# Designing a minibinder for an NlpC/P60 family protein

The target is an NlpC/P60 family protein from Bradyrhizobium erythrophlei.

Target sequence: MRKTVCTVTLLLLASPQAQAHPHHHHRHQFLNAMASFNGDVQMDERIVSSRPSGCPHAFCGCEASLFRFGRIIPQLNLASNWRRFPHGAPAPGMAAVRSGHVMILQSQVARDIWYVHDGNSGGHVTREHPRSIAGYTIVDPGSASFALR

Starting binder: QEFTLEEILDGAPEEFQEKAKKYIKENPDDFDVEGALARFGFEEDSQEYDDFEEFLYDIAYMYDA

A model of the two together, with the target as the first chain:
Amino acid sequence: MRKTVCTVTLLLLASPQAQAHPHHHHRHQFLNAMASFNGDVQMDERIVSSRPSGCPHAFCGCEASLFRFGRIIPQLNLASNWRRFPHGAPAPGMAAVRSGHVMILQSQVARDIWYVHDGNSGGHVTREHPRSIAGYTIVDPGSASFALR
Amino acid sequence: QEFTLEEILDGAPEEFQEKAKKYIKENPDDFDVEGALARFGFEEDSQEYDDFEEFLYDIAYMYDA
Repeated sequence: MRKTVCTVTLLLLASPQAQAHPHHHHRHQFLNAMASFNGDVQMDERIVSSRPSGCPHAFCGCEASLFRFGRIIPQLNLASNWRRFPHGAPAPGMAAVRSGHVMILQSQVARDIWYVHDGNSGGHVTREHPRSIAGYTIVDPGSASFALR
Repeated sequence: QEFTLEEILDGAPEEFQEKAKKYIKENPDDFDVEGALARFGFEEDSQEYDDFEEFLYDIAYMYDA
């Protein structure tokens, strides 16, 4: 069996330097920032699942529906169809959508960086992780009166 | 109201649009998602690869009659 999978995994580990400046008692005071792996201030990347049963191969929309509504909504399997929900400002429970991708906002980390539930987010897994919402349309899927075709 | 192919293309990052349009021009008879991924390659486990793949499936759904 060939070991072709070795090509991809290593690019994501550019850890910033340790934030620990020992004498300053790091009571989480140094977290300005940044993509720091501090655990209690900003959530690190977590792989939380793989493609759900019943979802298509391209599953970001399907995963977003399962996470946000508790069920698959076939019309929302296509990421672009999420753009039909009312648009609004970013907030917990909203979705960030563009052609080909949709993810659910959980909490704000920085101005344009949100901790998101992010289906099919690299390696065909669902991650919860900080991600930029720049360039995304923000929509309110809580508008139950909106009918999708 | 279905999105058109042009609306799907316009809703994507410019790099994705450019690669997809080039692939369509080079392959007018068939839109092969795996072929486009292999041709325009992002790293296979990267977020960009999965995002591009999802975008290509949006096109494939709306492109082929």

All structures and effects on binding here are computational predictions, not measurements.

## Round 1

Problem: What does F3Y+E53S+E54N do to the starting binder, our first reference?

Solution: It is predicted to diminish binding sharply. In the reference, F3 rests on target S80, R83 and R84, E53 hydrogen-bonds to target H57, and E54 to target N120 and the F59 and C60 backbone. The variant has no reliable placement, and no single change can be blamed.

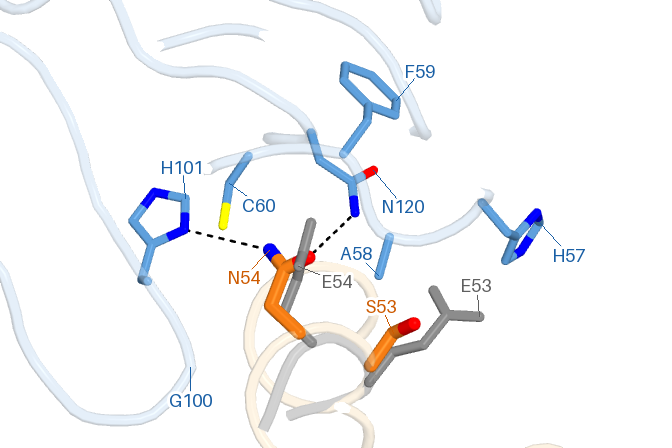
E54N and E53S near target H57, C60 and N120, with old side chains gray, new ones orange and target residues blue. The close-ups each come from a single predicted structure, whose polar contacts are dashed; the description keeps to bonds found in a majority of the models.

## Round 2

Problem: How does E54K fare alone?

Solution: Predicted binding diminishes, and the pose becomes uncertain. Lysine reverses the charge and cannot accept hydrogen bonds as glutamate does, which may make it a poor fit beside the target's F59 and C60 backbone.

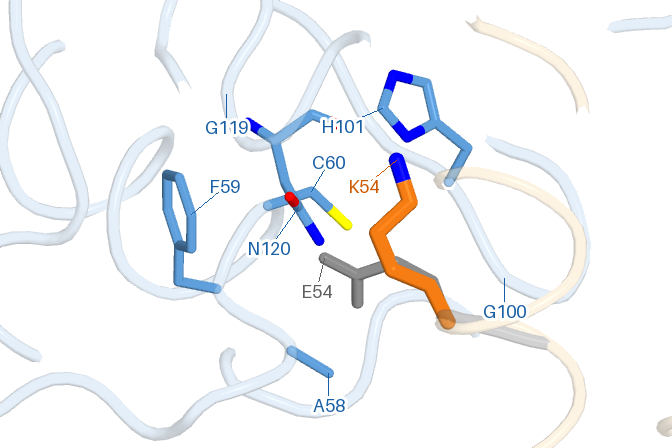
E54K overlaid on the reference pose, near target F59, C60 and N120.

## Round 3

Problem: What follows from Q1Y+E43D+E54D?

Solution: The set is predicted to diminish binding greatly. Binder Q1 bonds to target R84 through its backbone, while E43 has no lasting contact. Aspartate keeps E54's charge with less reach, but without a dependable pose the cause stays open.

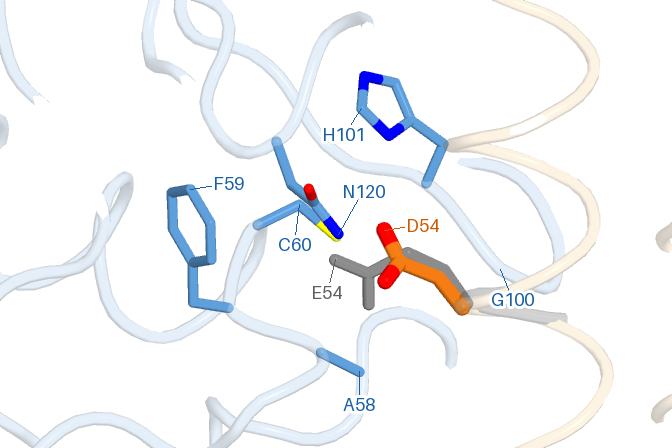
E54D overlaid on the reference pose, near target A58, C60 and N120.

## Round 4

Problem: What about Q47W+E53K+F55L, all in binder helix 4?

Solution: Binding is predicted to diminish steeply, leaving no settled pose. The changes replace Q47's hydrogen-bonding amide at target R131, E53's acid at target H57 and F55's ring on target S99. Added bulk, reversed charge or lost packing could each contribute.

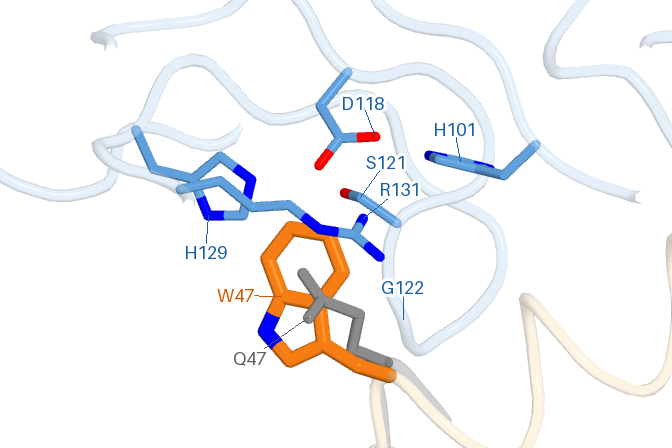
Q47W overlaid on the reference pose, near target D118, H129 and R131.

## Round 5

Problem: Does the loop change E44R matter?

Solution: It is predicted to diminish binding, and the placement becomes doubtful. Binder E44 only grazes target G123, so direct contacts do not explain the result.

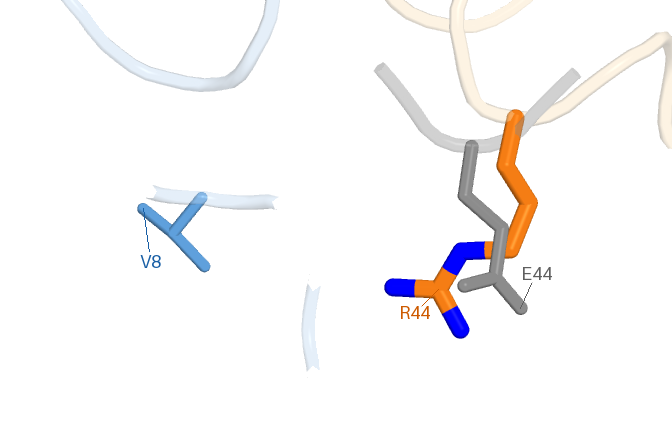
E44R, shown with target V8.

## Round 6

Problem: What is the effect of Q47N?

Solution: Modelled binding diminishes, with no clear pose. Binder Q47 lies against target R131 and hydrogen-bonds to it. Asparagine offers the same amide one carbon shorter, possibly too short for those contacts.

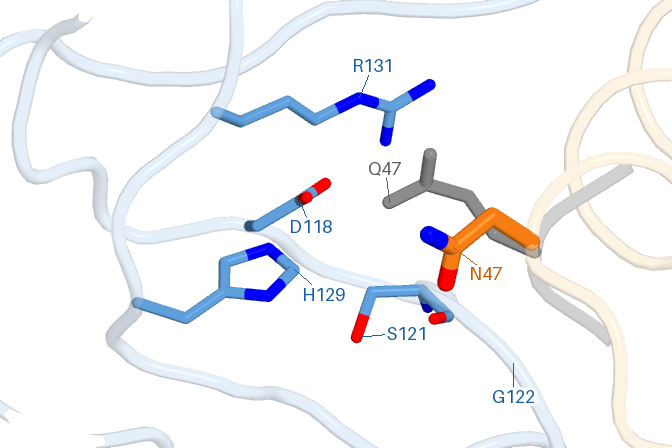
Q47N overlaid on the reference pose, near target D118 and R131.

## Round 7

Problem: How does D58E in helix 4 compare?

Solution: It is predicted to boost binding greatly and becomes the reference. Binder D58 hydrogen-bonds to target S80 and the G100 backbone. E58 keeps both, adds bonds to the A79 and S80 backbone, and nestles against L78 and G100. The extra carbon probably brings the carboxylate within reach of backbone NH groups at the start of a target helix. Binder E54 also gains a bond to target H101.

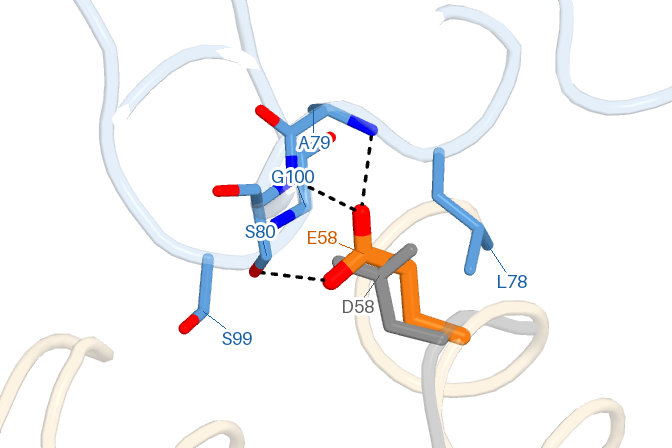
D58E beside target L78, A79, S80 and G100.

## Round 8

Problem: What happens with Q1M+F3M+E58L?

Solution: The trio is predicted to diminish binding heavily, and no trustworthy pose emerges. Leucine cannot make E58's side-chain hydrogen bonds, a plausible cause. However, F3's ring on target R83 and R84 also goes, and Q1 changes beside target R84.

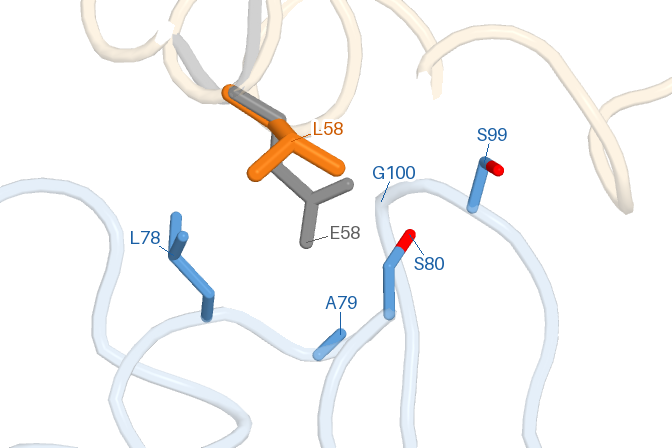
E58L overlaid on the reference pose, near target A79, S80 and G100.

## Round 9

Problem: Where does Q1H+I8Q+E53T lead?

Solution: Predicted binding diminishes greatly. Binder H1 and Q8 keep their backbone bonds to target R84 and S99, and Q8 adds hydrogen bonds to target S80 and S99. But T53 only brushes target H57, where E53 bonded, while F3 leaves target R84 and E54 loses target H101. These losses may outweigh the gains.

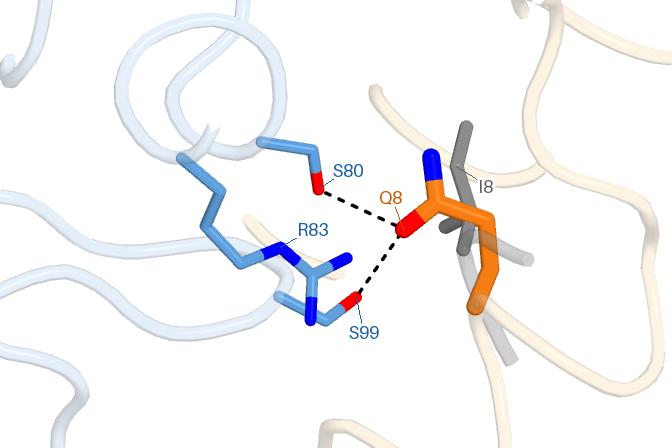
I8Q beside target S80, R83 and S99.

## Round 10

Problem: What does Q47E do alone?

Solution: It is predicted to diminish binding. Binder Q47's contacts with target R131 disappear, and the new acid sits near target D118, where like charges probably repel. Binder E54 also loses its bond to target H101.

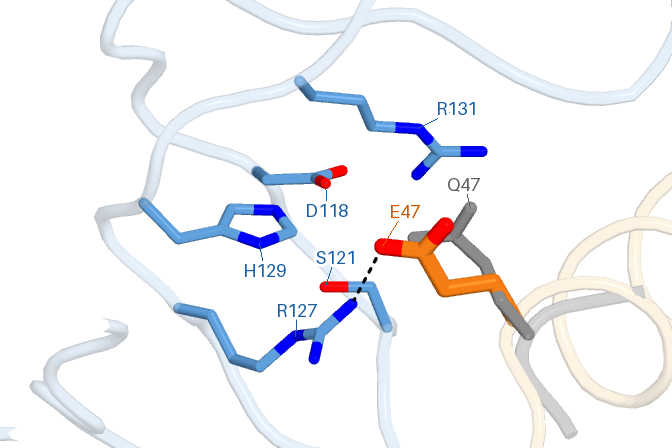
Q47E near target D118 and R131.

## Round 11

Problem: How does E7W+G11Y+E54L perform?

Solution: Computed binding diminishes drastically, and the pose is unresolved. Binder E7 hardly meets the target, but G11 pairs backbone to backbone with target S99, perhaps leaving little room for tyrosine. Leucine also puts nonpolar bulk where E54 bonds to target C60, H101 and N120. The effects cannot be separated.

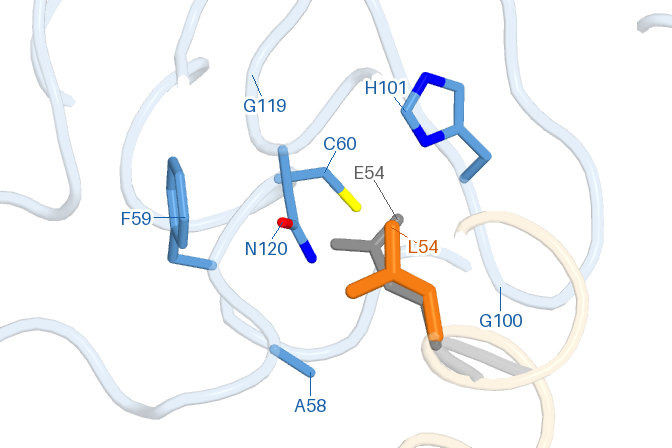
E54L overlaid on the reference pose, near target C60, H101 and N120.

## Round 12

Problem: What comes of E58K?

Solution: This single change is predicted to diminish binding severely, with no credible pose. Binder E58 bonds to the backbone of target A79, S80 and G100. That site likely needs a hydrogen-bond acceptor, and lysine supplies a positively charged donor.

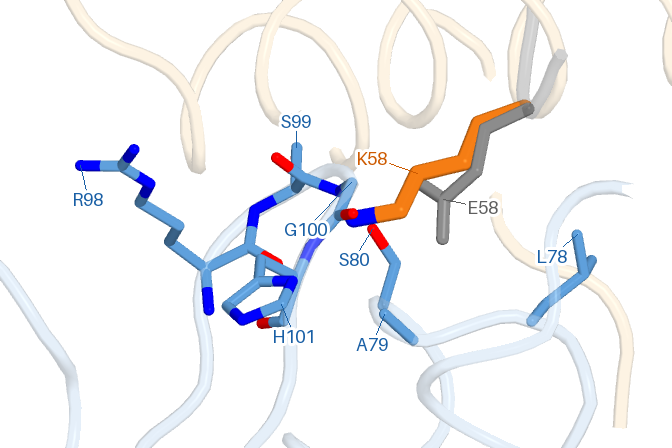
E58K overlaid on the reference pose, near target A79, S80 and G100.

## Round 13

Problem: What is the result of S46T+Q47E+E54G?

Solution: The combination is predicted to boost binding and becomes the reference. Binder T46 skims target G122 and G123, where S46 had no stable contact. E47 remains near target D118 but now lies against R131 and forms a salt bridge with it. G54 gives up E54's hydrogen bonds, while binder D51 gains packing and a hydrogen bond with target H101.

Removing the side chain at 54 may let the neighboring acids settle in. Still, no change can take sole credit, and Q47E alone was unfavorable.

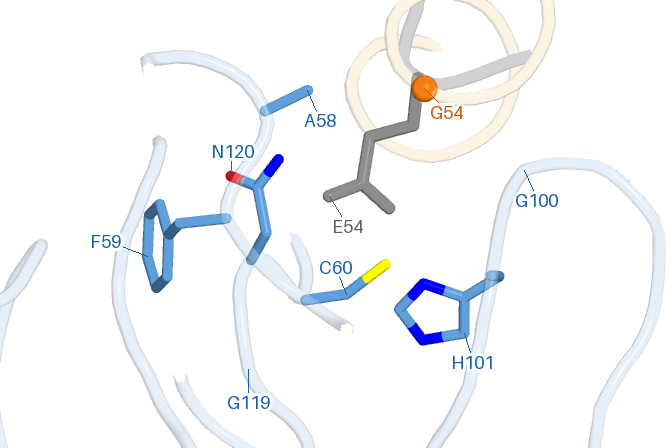
E54G near target A58, G100, H101 and N120.

## Round 14

Problem: How does F3P in the binder's opening loop fare?

Solution: Modelled binding diminishes. Proline touches target L78 and S80 but loses R83 and R84, whose flat, charged groups likely suit an aromatic ring. Binder E58 gains contact with target A79, yet D50 loses contacts with target N120, G122 and H124.

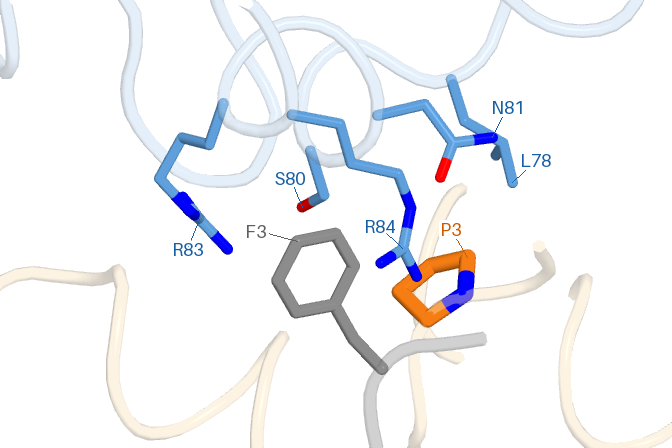
F3P near target L78, S80, R83 and R84.

## Round 15

Problem: What does F3K+Y49S+E53N bring?

Solution: It is predicted to diminish binding strongly, leaving the placement uncertain. Lysine replaces F3's ring beside target R83 and R84, which may repel it. Asparagine shortens and neutralizes E53, which bonds to target H57 and H124, while Y49 has only a glancing contact with H124. The blame cannot be assigned.

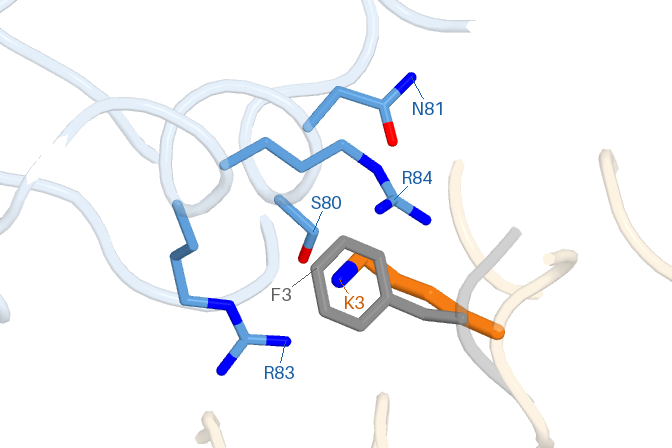
F3K overlaid on the reference pose, near target S80, R83 and R84.

## Round 16

Problem: What effect does D45G have?

Solution: Predicted binding is essentially unchanged, so the reference stays. Binder D45 only skirts target G122 and G123, whereas G45 makes a backbone-to-backbone hydrogen bond with G123. The acid at this loop position seems dispensable.

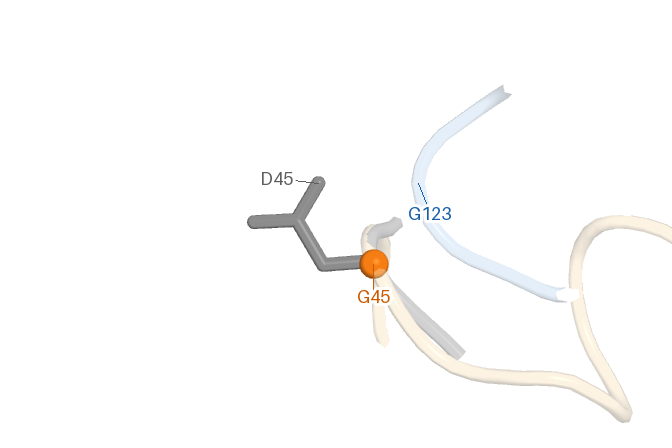
D45G beside target G123.

## The best design and what the target wants

The best design comes from round 13 and carries S46T+Q47E+E54G+D58E. It has a confidently modelled interface and is predicted to bind far better than the starting binder.

Final binder: QEFTLEEILDGAPEEFQEKAKKYIKENPDDFDVEGALARFGFEEDTEEYDDFEGFLYEIAYMYDA

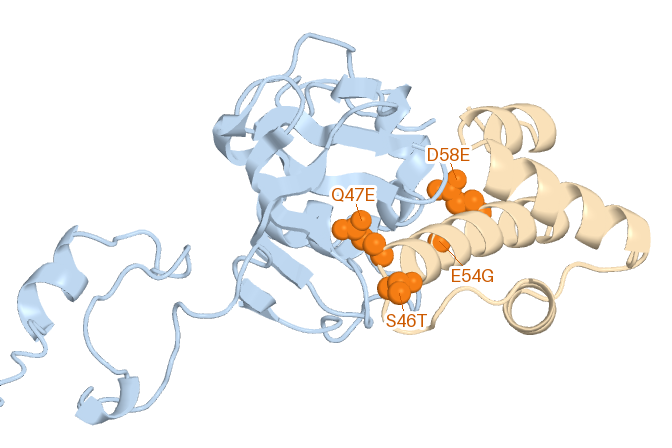
The final complex, with the target pale blue, the binder pale orange and side chains changed from the start as orange spheres.

The predictions favor an acidic face on binder helix 4. The clearest preference is glutamate at 58, reaching the backbone of target A79, S80 and G100. Aspartate does less well there, and lysine does badly.

Binder D50 bonds to the target's G122–H124 backbone, and D51 forms salt bridges with target R98 and R131. F55, Y57 and Y61 cover target S99, H57 and L78, respectively. None of these was changed alone, so their importance is inferred from contacts. The same holds for E53 at target H57 and H124, and for the backbone bonds of I8 and G11 to target S99.

At binder position 3, the predictions favor phenylalanine over proline against target R83 and R84. Position 47 seems to need enough length to reach target R131: glutamine serves, while glutamate, close to target D118, is favored only alongside T46 and G54. Position 54 can do without a side chain in that combination.

The predictions argue against new positive charges at 44, 54 and 58, and against assuming that an extra hydrogen bond improves a design.